# Shaping a minibinder against a bacterial CHAP domain

The target is a bacterial CHAP domain-containing protein.

Target sequence: MNSSLANIAKKEAQKFYHGNVMGTKTNLQPIADLFPYSDTWTIDSWDNCWCAAFVYHCVKLSGYELPIRYQNKSVNCSFAGVIAWEQWAKLLEIHAWIEKTQSPQVGDIVLFDNVFENKAHDHIGIVLNITETMIETAEGNFGNVSAIVKRSYENVRGYVRL

Starting minibinder: NEKKEKKKKKIKKRIKKAIKQLFLDFLNVFKEAKEFKKQKKKWKNEKDKKKKKKSEERAIKAYRDFLIAITDFFVALPILKKLIKAYLQ

Backbone model:
């Protein structure tokens, strides 16, 4: 159980981070500042990609040292990409992947398929609360805002446990 | 046997609650849609710069509350489905 990460993620989700919602100016600068060397991190790329960047932001705030991109041929992108979390977690030297058939813990990073688009590695969040029938998550890019969200287990792909 | 009947009775009670919650979540989607439309209109009509910023924040919050309401409704469906499957075993 990672209560520190969960508490940070809850607080960050409640800060009303948002992209260009209804033509408003984004307030994603605190997340963007963590990626100062990424040519792929632009306003246009944020519109559908900042869910994993939000998770990285929360992880870094919790004091866990993680590079923007883990250097290994099996990790295909930066931690602003959902798939990178699974690929990294499955590395032998990391060994942090928890299968969807196992029980989650508060503070786990949860990956989802098919919650916004019909695709694998669709979305990501941080587990805040767990019941028999659902999990509650802190999320970025939930319809282009940060939020605390209820999710069923049906779309869970797996978990990363730091 | 008696344990199986007691377990089925407990699941039936949970199903009844889940159906009620699904209906309330459905109604809440329309309530939150109405509130979002109201707040968006207020924001668009506000001309005072200071008041517009605060109205903008309320509109974004109403937008988020509307999305949450939609998600709560769609989460309630799989919960009910799982309980019904358990009852029929």
């Amino acid at each position: 159980m990672n209560s520190s990460l969960a508490n940070i993620a809850k607080k960050e989700a409640q800060k009303f981070y948002h992209g260009n919602v209804m033509g408003t100016k984004t307030n994603l600068q605190p997340i963007a500042d963590l990626f100062p060397y990424s040519d792929t991190w632009t306003i246009d790329s944020w519109d559908n990609c900042w869910c994993a960047a939000f998770v990285y932001h929360c992880v870094k705030l919790s004091g866990y040292e993680l590079p923007i991109r883990y250097q290994n041929k099996s990790v295909n992108c930066s931690f602003a990409g959902v798939i990178a979390w699974e690929q990294w977690a499955k590395l032998l030297e990391i060994h942090a992947w928890i299968e969807k058939t196992q029980s989650p813990q508060v503070g786990d990073i949860v990956l989802f398929d098919n919650v916004f688009e019909n695709k694998a590695h669709d979305h990501i969040g941080i587990v805040l609360n767990i019941t028999e029938t659902m999990i509650e998550t802190a999320e970025g890019n939930f319809g282009n805002v940060s939020a605390i969200v209820k999710r069923s287990y049906e779309n869970v792909r797996g978990y990363v446990r730091l | 046997n008696e344990k199986k009947e007691k377990k089925k009775k407990k699941i039936k009670k949970r199903i009844k609650k889940a159906i009620k919650q699904l209906f309330l979540d459905f109604l809440n989607v329309f309530k939150e849609a109405k509130e979002f439309k109201k707040q968006k209109k207020k924001w668009k009509n506000e001309k005072d710069k200071k008041k517009k910023k605060k109205s903008e924040e309320r509109a974004i919050k109403a937008y988020r509350d509307f999305l949450i309401a939609i998600t709560d409704f769609f989460v309630a469906l799989p919960i009910l489905k799982k309980l019904i499957k358990a009852y029929l075993q």

All structures and effects described here are model predictions, and none has been tested in an experiment.

## Around the target's Phe16 and Met22

The model suggests that F36Y+R64S leaves affinity lower than that of the starting design, our initial reference. The binder's Arg64 lies against the target's Phe16, Val145 and Ala147 and hydrogen-bonds to the backbone of Ala13 and Ser146. Serine loses those bonds and only grazes the rest. Tyr36 keeps phenylalanine's contact with target Met22, so the shortened side chain at 64 is the likelier cause.

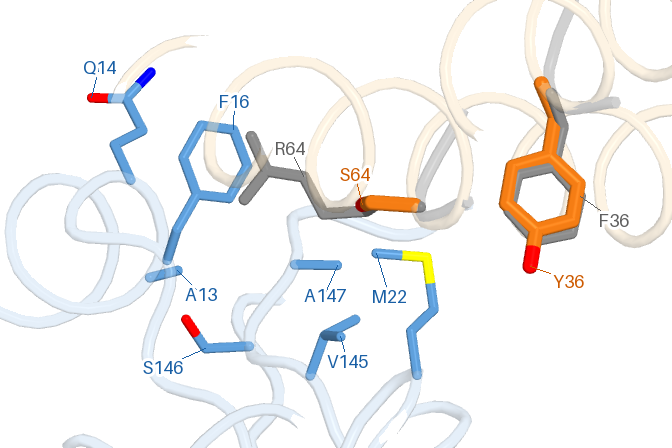
R64S and F36Y near target Phe16, Met22, Val145 and Ala147, with old side chains gray, new ones orange and target residues blue. Each close-up shows one of several predicted models, with close polar atoms joined by dashes; only those that persist from model to model count as bonds in the text.

The predicted effect of E56K+V75I on affinity is detrimental. On the binder's second helix, Lys56 touches target Thr24 just as glutamate does, while Ile75 keeps valine's contacts with target Lys150 and Arg151 and adds Ser152. The contacts offer no explanation for the decline.

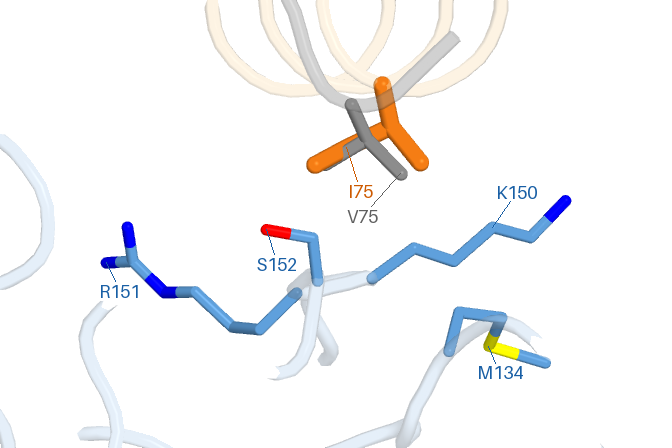
V75I beside target Lys150, Arg151 and Ser152.

Under W43F+D65S, the modelled interface becomes neither stronger nor weaker. Trp43, on the binder's first helix, spans target Met22 and Thr24, whereas the smaller phenylalanine reaches only Thr24. Position 65 has no lasting contact either way. The full tryptophan ring seems dispensable, but the reference stays unchanged.

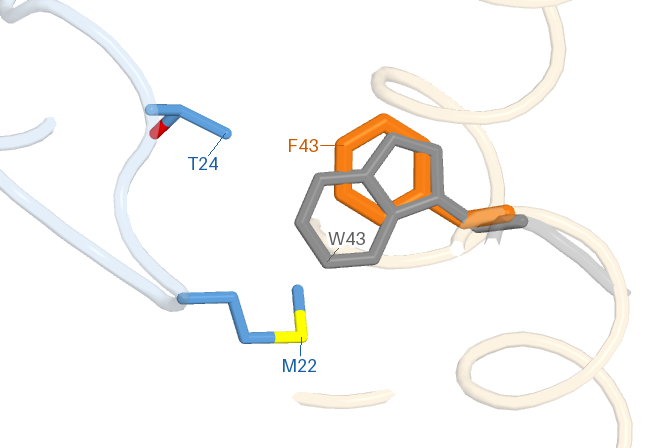
W43F beside target Met22 and Thr24.

For the W43H+I60K candidate, we'd expect binding to be much weaker than the reference's. The model cannot place this binder reliably, so there are no new contacts to read. In the reference, Trp43 covers target Met22 and Thr24, and Ile60 meets His18 and Thr24. Making both neighbors more polar plausibly spoils a shared hydrophobic surface.

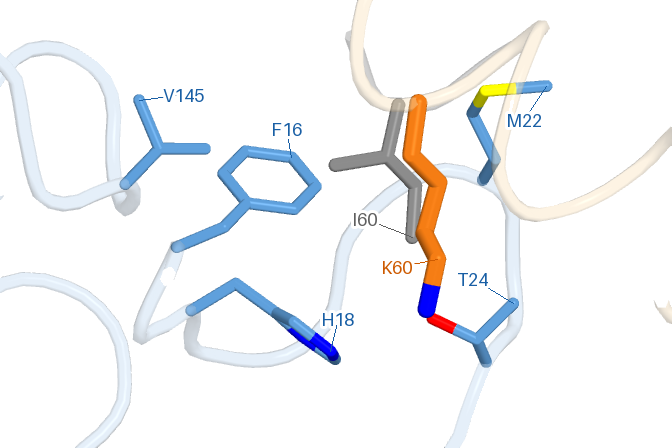
I60K with target Phe16, His18, Met22 and Thr24.

## The target's Arg151–Glu154 stretch and Phe16 loop

N45K+V75D leaves predicted affinity lower than before. Binder position 45 stays clear of the target. Asp75 gives up valine's contact with target Lys150, keeps Arg151 and hydrogen-bonds to both the side chain and backbone of Ser152. Stripping water from a carboxylate may cost more than these bonds repay. Other contacts shift too, with the binder's Trp43 leaving target Thr24.

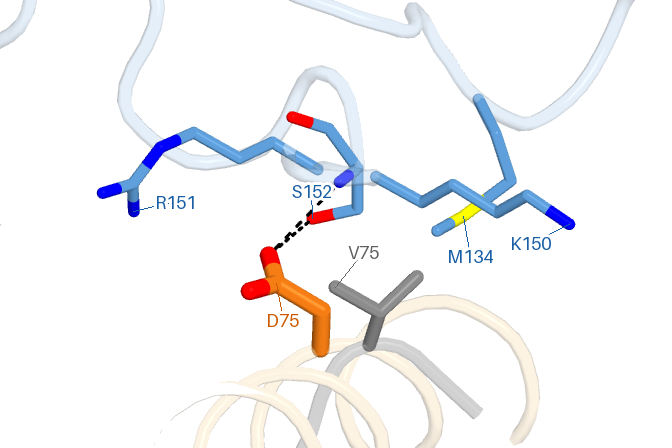
V75D beside target Lys150, Arg151 and Ser152.

The computed effect of K61R+P78V on affinity is beneficial, and this candidate becomes the reference. Arg61 rests against target Phe16, as lysine does. Val78 only brushes target Ser152 and Glu154, where proline sits against Ser152. Elsewhere, the binder's Ile60 gains target Phe16 and Val21, while Arg64 loses its bond to the Ser146 backbone.

Proline lacks the amide hydrogen that a helix uses for backbone bonding, so replacing it may let the second helix settle better. This pair alone cannot show which mutation matters.

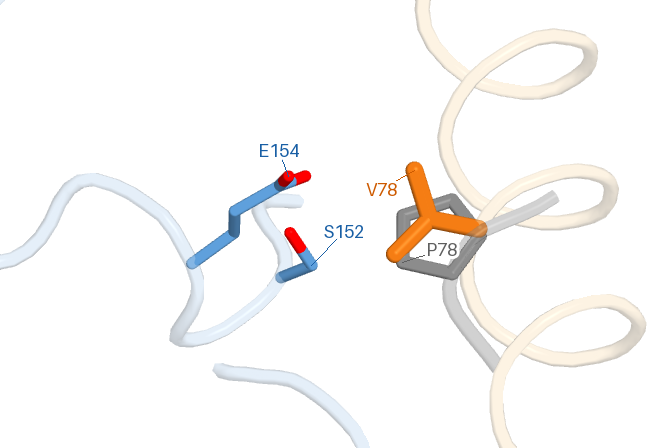
P78V beside target Ser152 and Glu154.

## The surface around target Phe142

With R64I+L67Y, the interface is predicted to become far weaker. Ile64 keeps target Phe16 and Val145 but misses Ala147, and the binder's Ile60 loses its recently gained contacts with Phe16 and Val21. Tyr67 retains leucine's contacts with target Phe142 and Gly143 and adds Phe116. A short, branched residue may be a poor substitute for arginine's reach, though the tyrosine could also contribute.

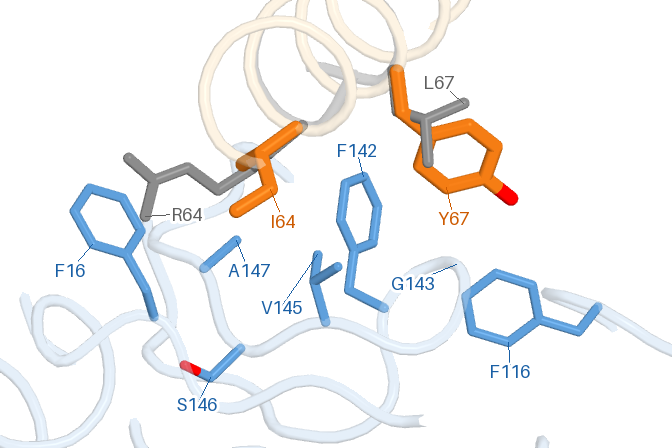
R64I and L67Y among target Phe16, Phe116, Phe142, Val145 and Ala147.

We'd expect Y63Q+I68H to bind much more weakly than the reference. The binder's Tyr63 lays its ring against target Val21 and Val145 and hydrogen-bonds to the Gly143 backbone. Glutamine keeps the bond but loses the packing. His68 stays on target Phe142, like isoleucine, and adds a bond to the Ile148 backbone. Hydrogen bonds seem a poor trade for nonpolar surface here.

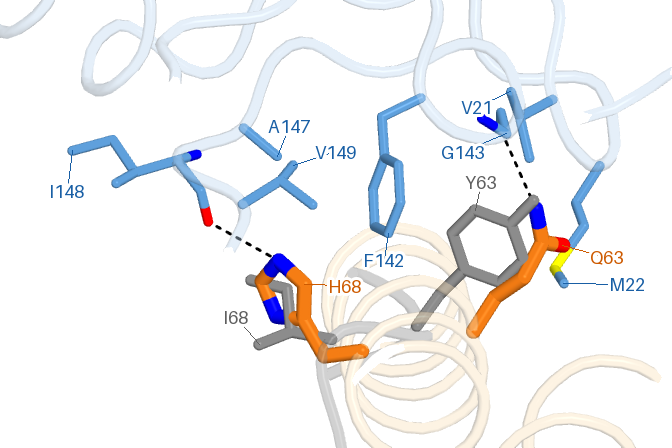
Y63Q and I68H near target Val21, Phe142, Gly143 and Ile148.

## Between target His18 and Glu154

The model suggests that I60L+A76S leaves affinity where it was. Leu60 preserves isoleucine's contacts with target Phe16, His18, Val21 and Thr24 and adds Met22, while binder position 76 makes no persistent contact. This patch apparently accepts either shape of aliphatic side chain. The reference keeps Ile60.

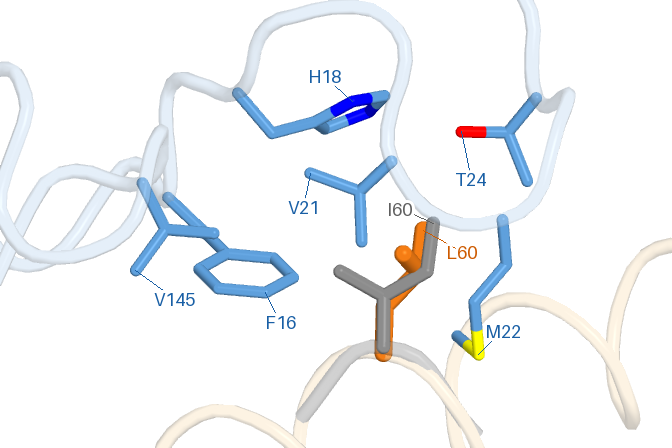
I60L among target Phe16, His18, Val21, Met22 and Thr24.

No effect on affinity is expected from D72Q+K82H. The binder's Asp72 and Lys82 only skim the target, whereas Gln72 hydrogen-bonds to the backbone of target Lys150 and His82 to Glu154. The binder's Lys81 also forms a salt bridge with Glu154, and Val75 and Ile79 reach target Met134. The new polar contacts may merely replace bonds to water, and the reference stands.

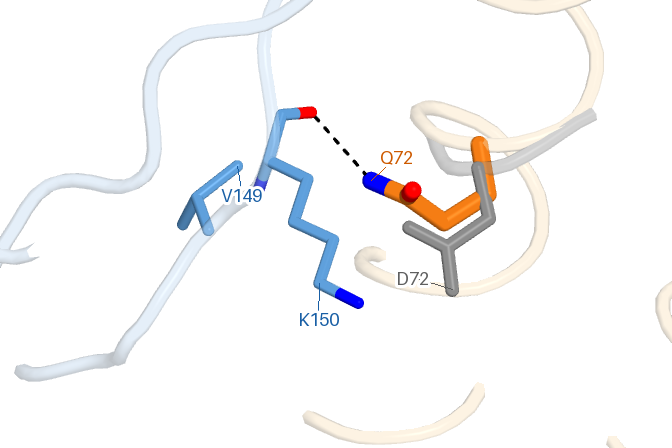
D72Q beside target Val149 and Lys150.

Under I60L+R61K, the predicted interface is neither stronger nor weaker, so neither mutation is kept. Leu60 again adds target Met22, and the restored Lys61 touches Phe16 more lightly than arginine does. Since I60L also appears in an earlier neutral pair, reverting position 61 seems to cost little. That points indirectly to P78V as the source of the earlier gain.

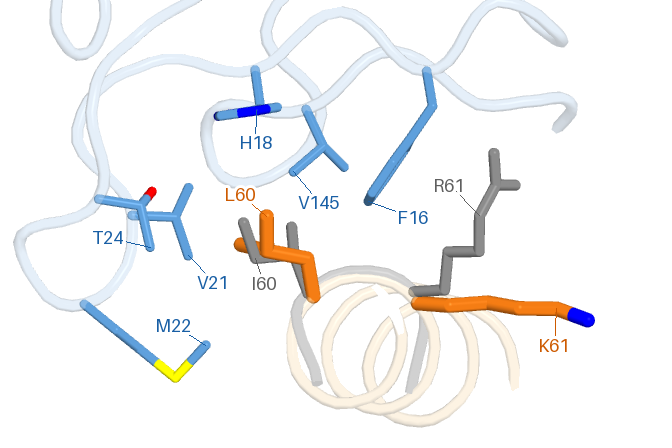
I60L and R61K near target Phe16, His18, Val21 and Met22.

For E56H+V78S, we'd expect weaker binding than the reference's. His56 keeps the contact with target Thr24 and bonds to the Met22 backbone, and Ser78 turns valine's glancing contacts with target Ser152 and Glu154 into hydrogen bonds. However, the binder's Trp43 loses Thr24 and Ile60 loses His18. That lost packing may outweigh the new bonds.

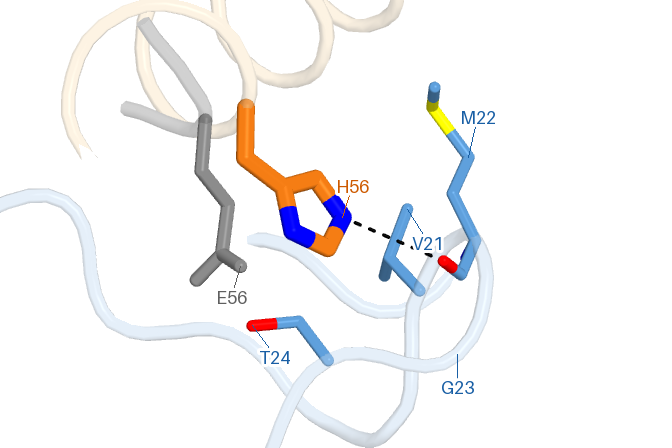
E56H beside target Val21, Met22, Gly23 and Thr24.

The model puts affinity lower after F36H+I79T. The binder's Phe36 sits against target Met22 and Ile79 against Thr133, at opposite ends of the interface. Both replacements are smaller and more polar, and both contacts fade to a light touch. Either loss could account for the decline.

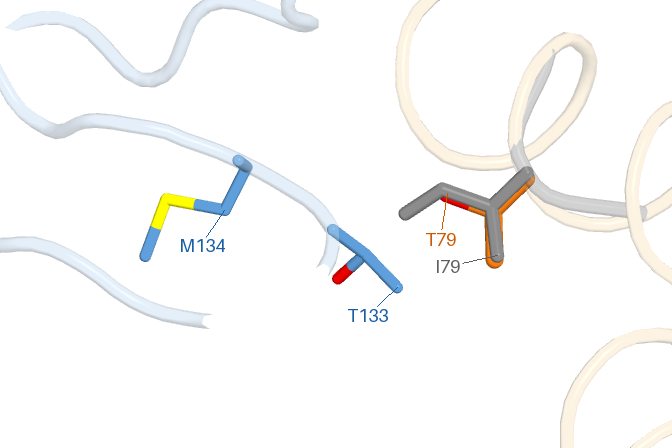
I79T beside target Thr133 and Met134.

## Target Phe16, Val21 and Val145

The predicted effect of I60K+R64Q on affinity is severely detrimental, and the model finds no dependable placement for the binder. In the reference, Ile60 and Arg64 both contact target Phe16, with Ile60 also covering Val21 and Arg64 covering Val145 and Ala147. Both candidates carrying Lys60 lose their placement, suggesting that a charge is unwelcome there, although each includes another mutation.

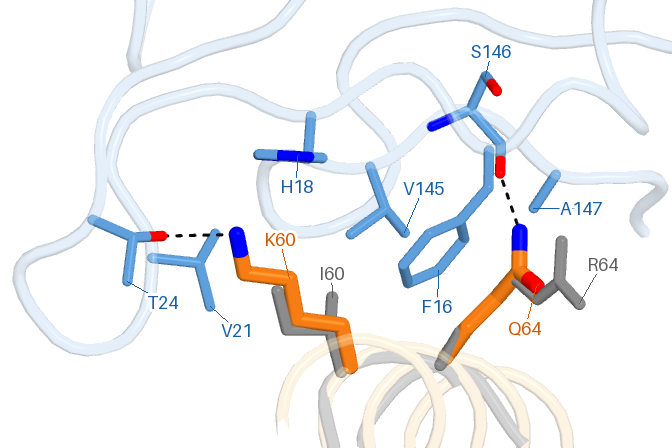
I60K and R64Q among target Phe16, His18, Val21, Val145 and Ala147.

Under R61I+Y63Q, the modelled interface becomes much weaker. Ile61 still meets target Phe16, but Gln63 only grazes Val21, Met22 and Gly143, losing tyrosine's packing and its backbone hydrogen bond. The binder's Trp43 also slips off target Thr24. Y63Q has now accompanied a large drop with different partners, making the missing ring the leading suspect.

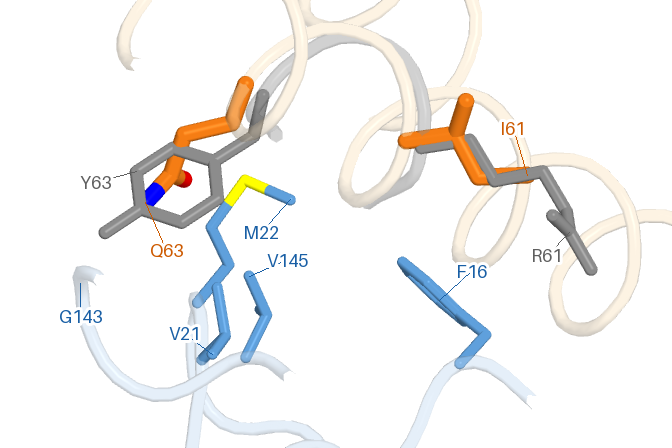
Y63Q and R61I near target Phe16, Val21, Gly143 and Val145.

## Target Phe142 and the Ala147–Arg151 strand

For L67F+D72L, we'd expect binding on par with the reference's, and neither mutation is carried forward. Phe67 adds target Phe116 to leucine's contacts with Phe142 and Gly143, and Leu72 settles against target Lys150, which aspartate only skims. A ring evidently fits at 67, so the drop with R64I+L67Y more likely reflects the lost arginine or tyrosine's hydroxyl.

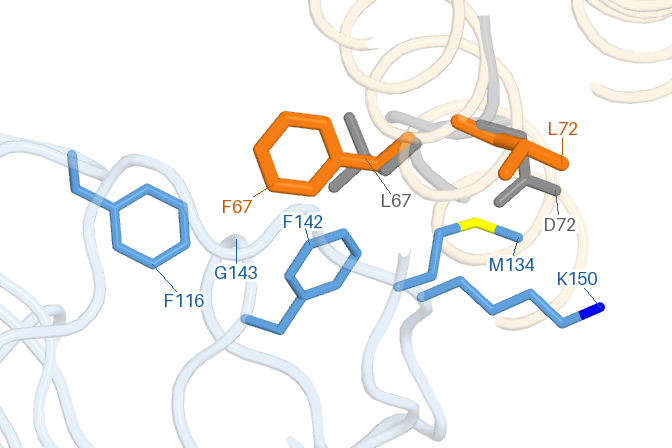
L67F and D72L near target Phe116, Phe142, Gly143 and Lys150.

The model suggests that I68L+T71N leaves affinity higher than before, making this candidate the new reference. Leu68 keeps isoleucine's contact with target Phe142 and extends to Val149. Asn71 stays against Phe142, as threonine does, and adds a hydrogen bond to the backbone of target Lys150. An amide suits a strand's available backbone groups, and here the bond comes with the neighboring packing intact. Either mutation, or both, could supply the gain.

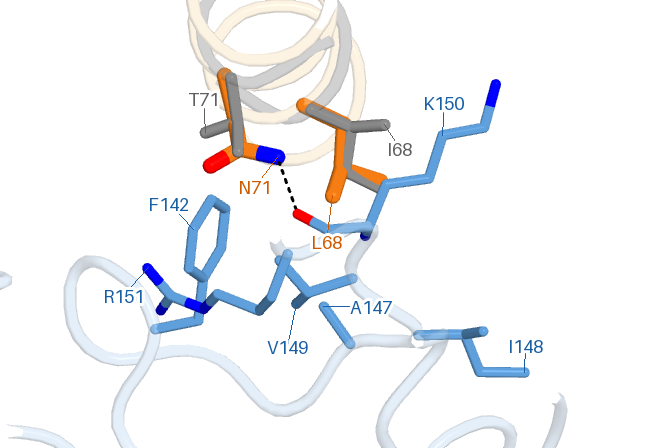
T71N and I68L beside target Phe142, Val149 and Lys150.

The expected effect of R61H+L68Y on affinity is strongly detrimental. His61 keeps arginine's contact with target Phe16. Tyr68, however, leaves target Phe142 and Val149 for Ala147 and Ile148, bonding to the Ile148 backbone. The binder's Ile60 loses target Val21 and Thr24, and Arg14 loses its salt bridge to target Glu132. Such distant changes suggest that the bulky ring shifts the whole binder.

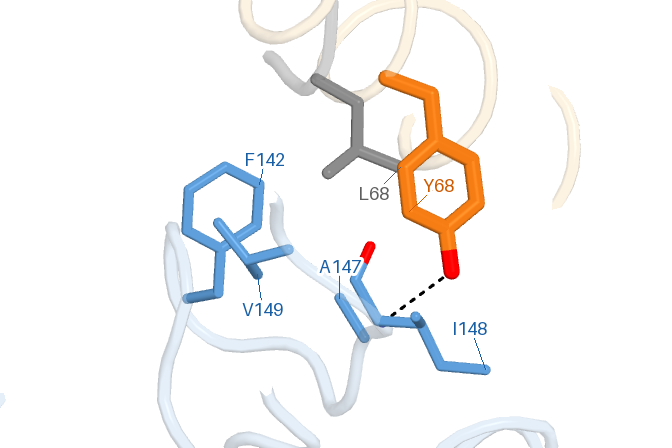
L68Y near target Phe142, Ala147, Ile148 and Val149.

## The whole interface

The best design carries K61R+I68L+T71N+P78V. It is predicted to bind far better than the starting design, and the model is confident in its interface.

Final sequence: NEKKEKKKKKIKKRIKKAIKQLFLDFLNVFKEAKEFKKQKKKWKNEKDKKKKKKSEERAIRAYRDFLLAINDFFVALVILKKLIKAYLQ

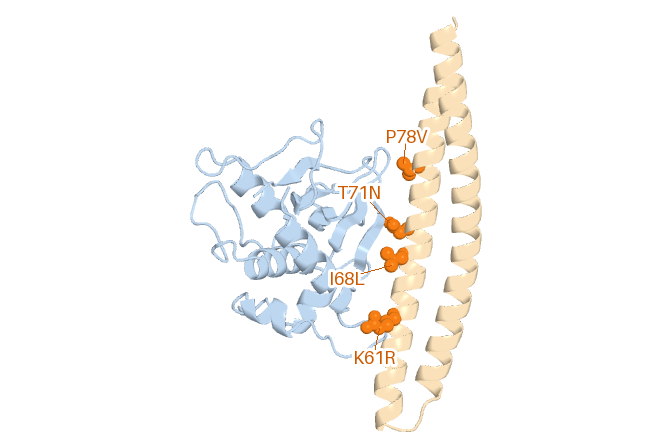
The final complex, with the target pale blue, the binder pale orange and side chains that differ from the start as orange spheres.

## What this target wants from a binder

The predictions favor a largely hydrophobic face on the binder's second helix, although paired mutations make each assignment an inference. Position 60 suits isoleucine or leucine against target Phe16, His18 and Val21. Position 63 favors tyrosine, which covers target Val21 and Val145 while bonding to the Gly143 backbone. Position 64 favors arginine's long reach across target Phe16, Val145 and Ala147, and position 61 accepts arginine or lysine.

Around target Phe142, the model favors leucine or phenylalanine at binder position 67, and Leu68 paired with Asn71, whose amide reaches the target's Lys150 backbone. Farther along, it prefers valine at 75 and 78 and isoleucine at 79. From the first helix, Phe36 and an aromatic residue at 43 cover the target's Met22–Thr24 loop, while Arg14 pairs with target Glu132.

The predictions argue against lysine at binder position 60, glutamine at 63, shorter side chains at 64, polar rings at 68 and probably proline at 78. Extra hydrogen bonds often bring no predicted gain, and the one that accompanies an improvement leaves the surrounding nonpolar contacts in place.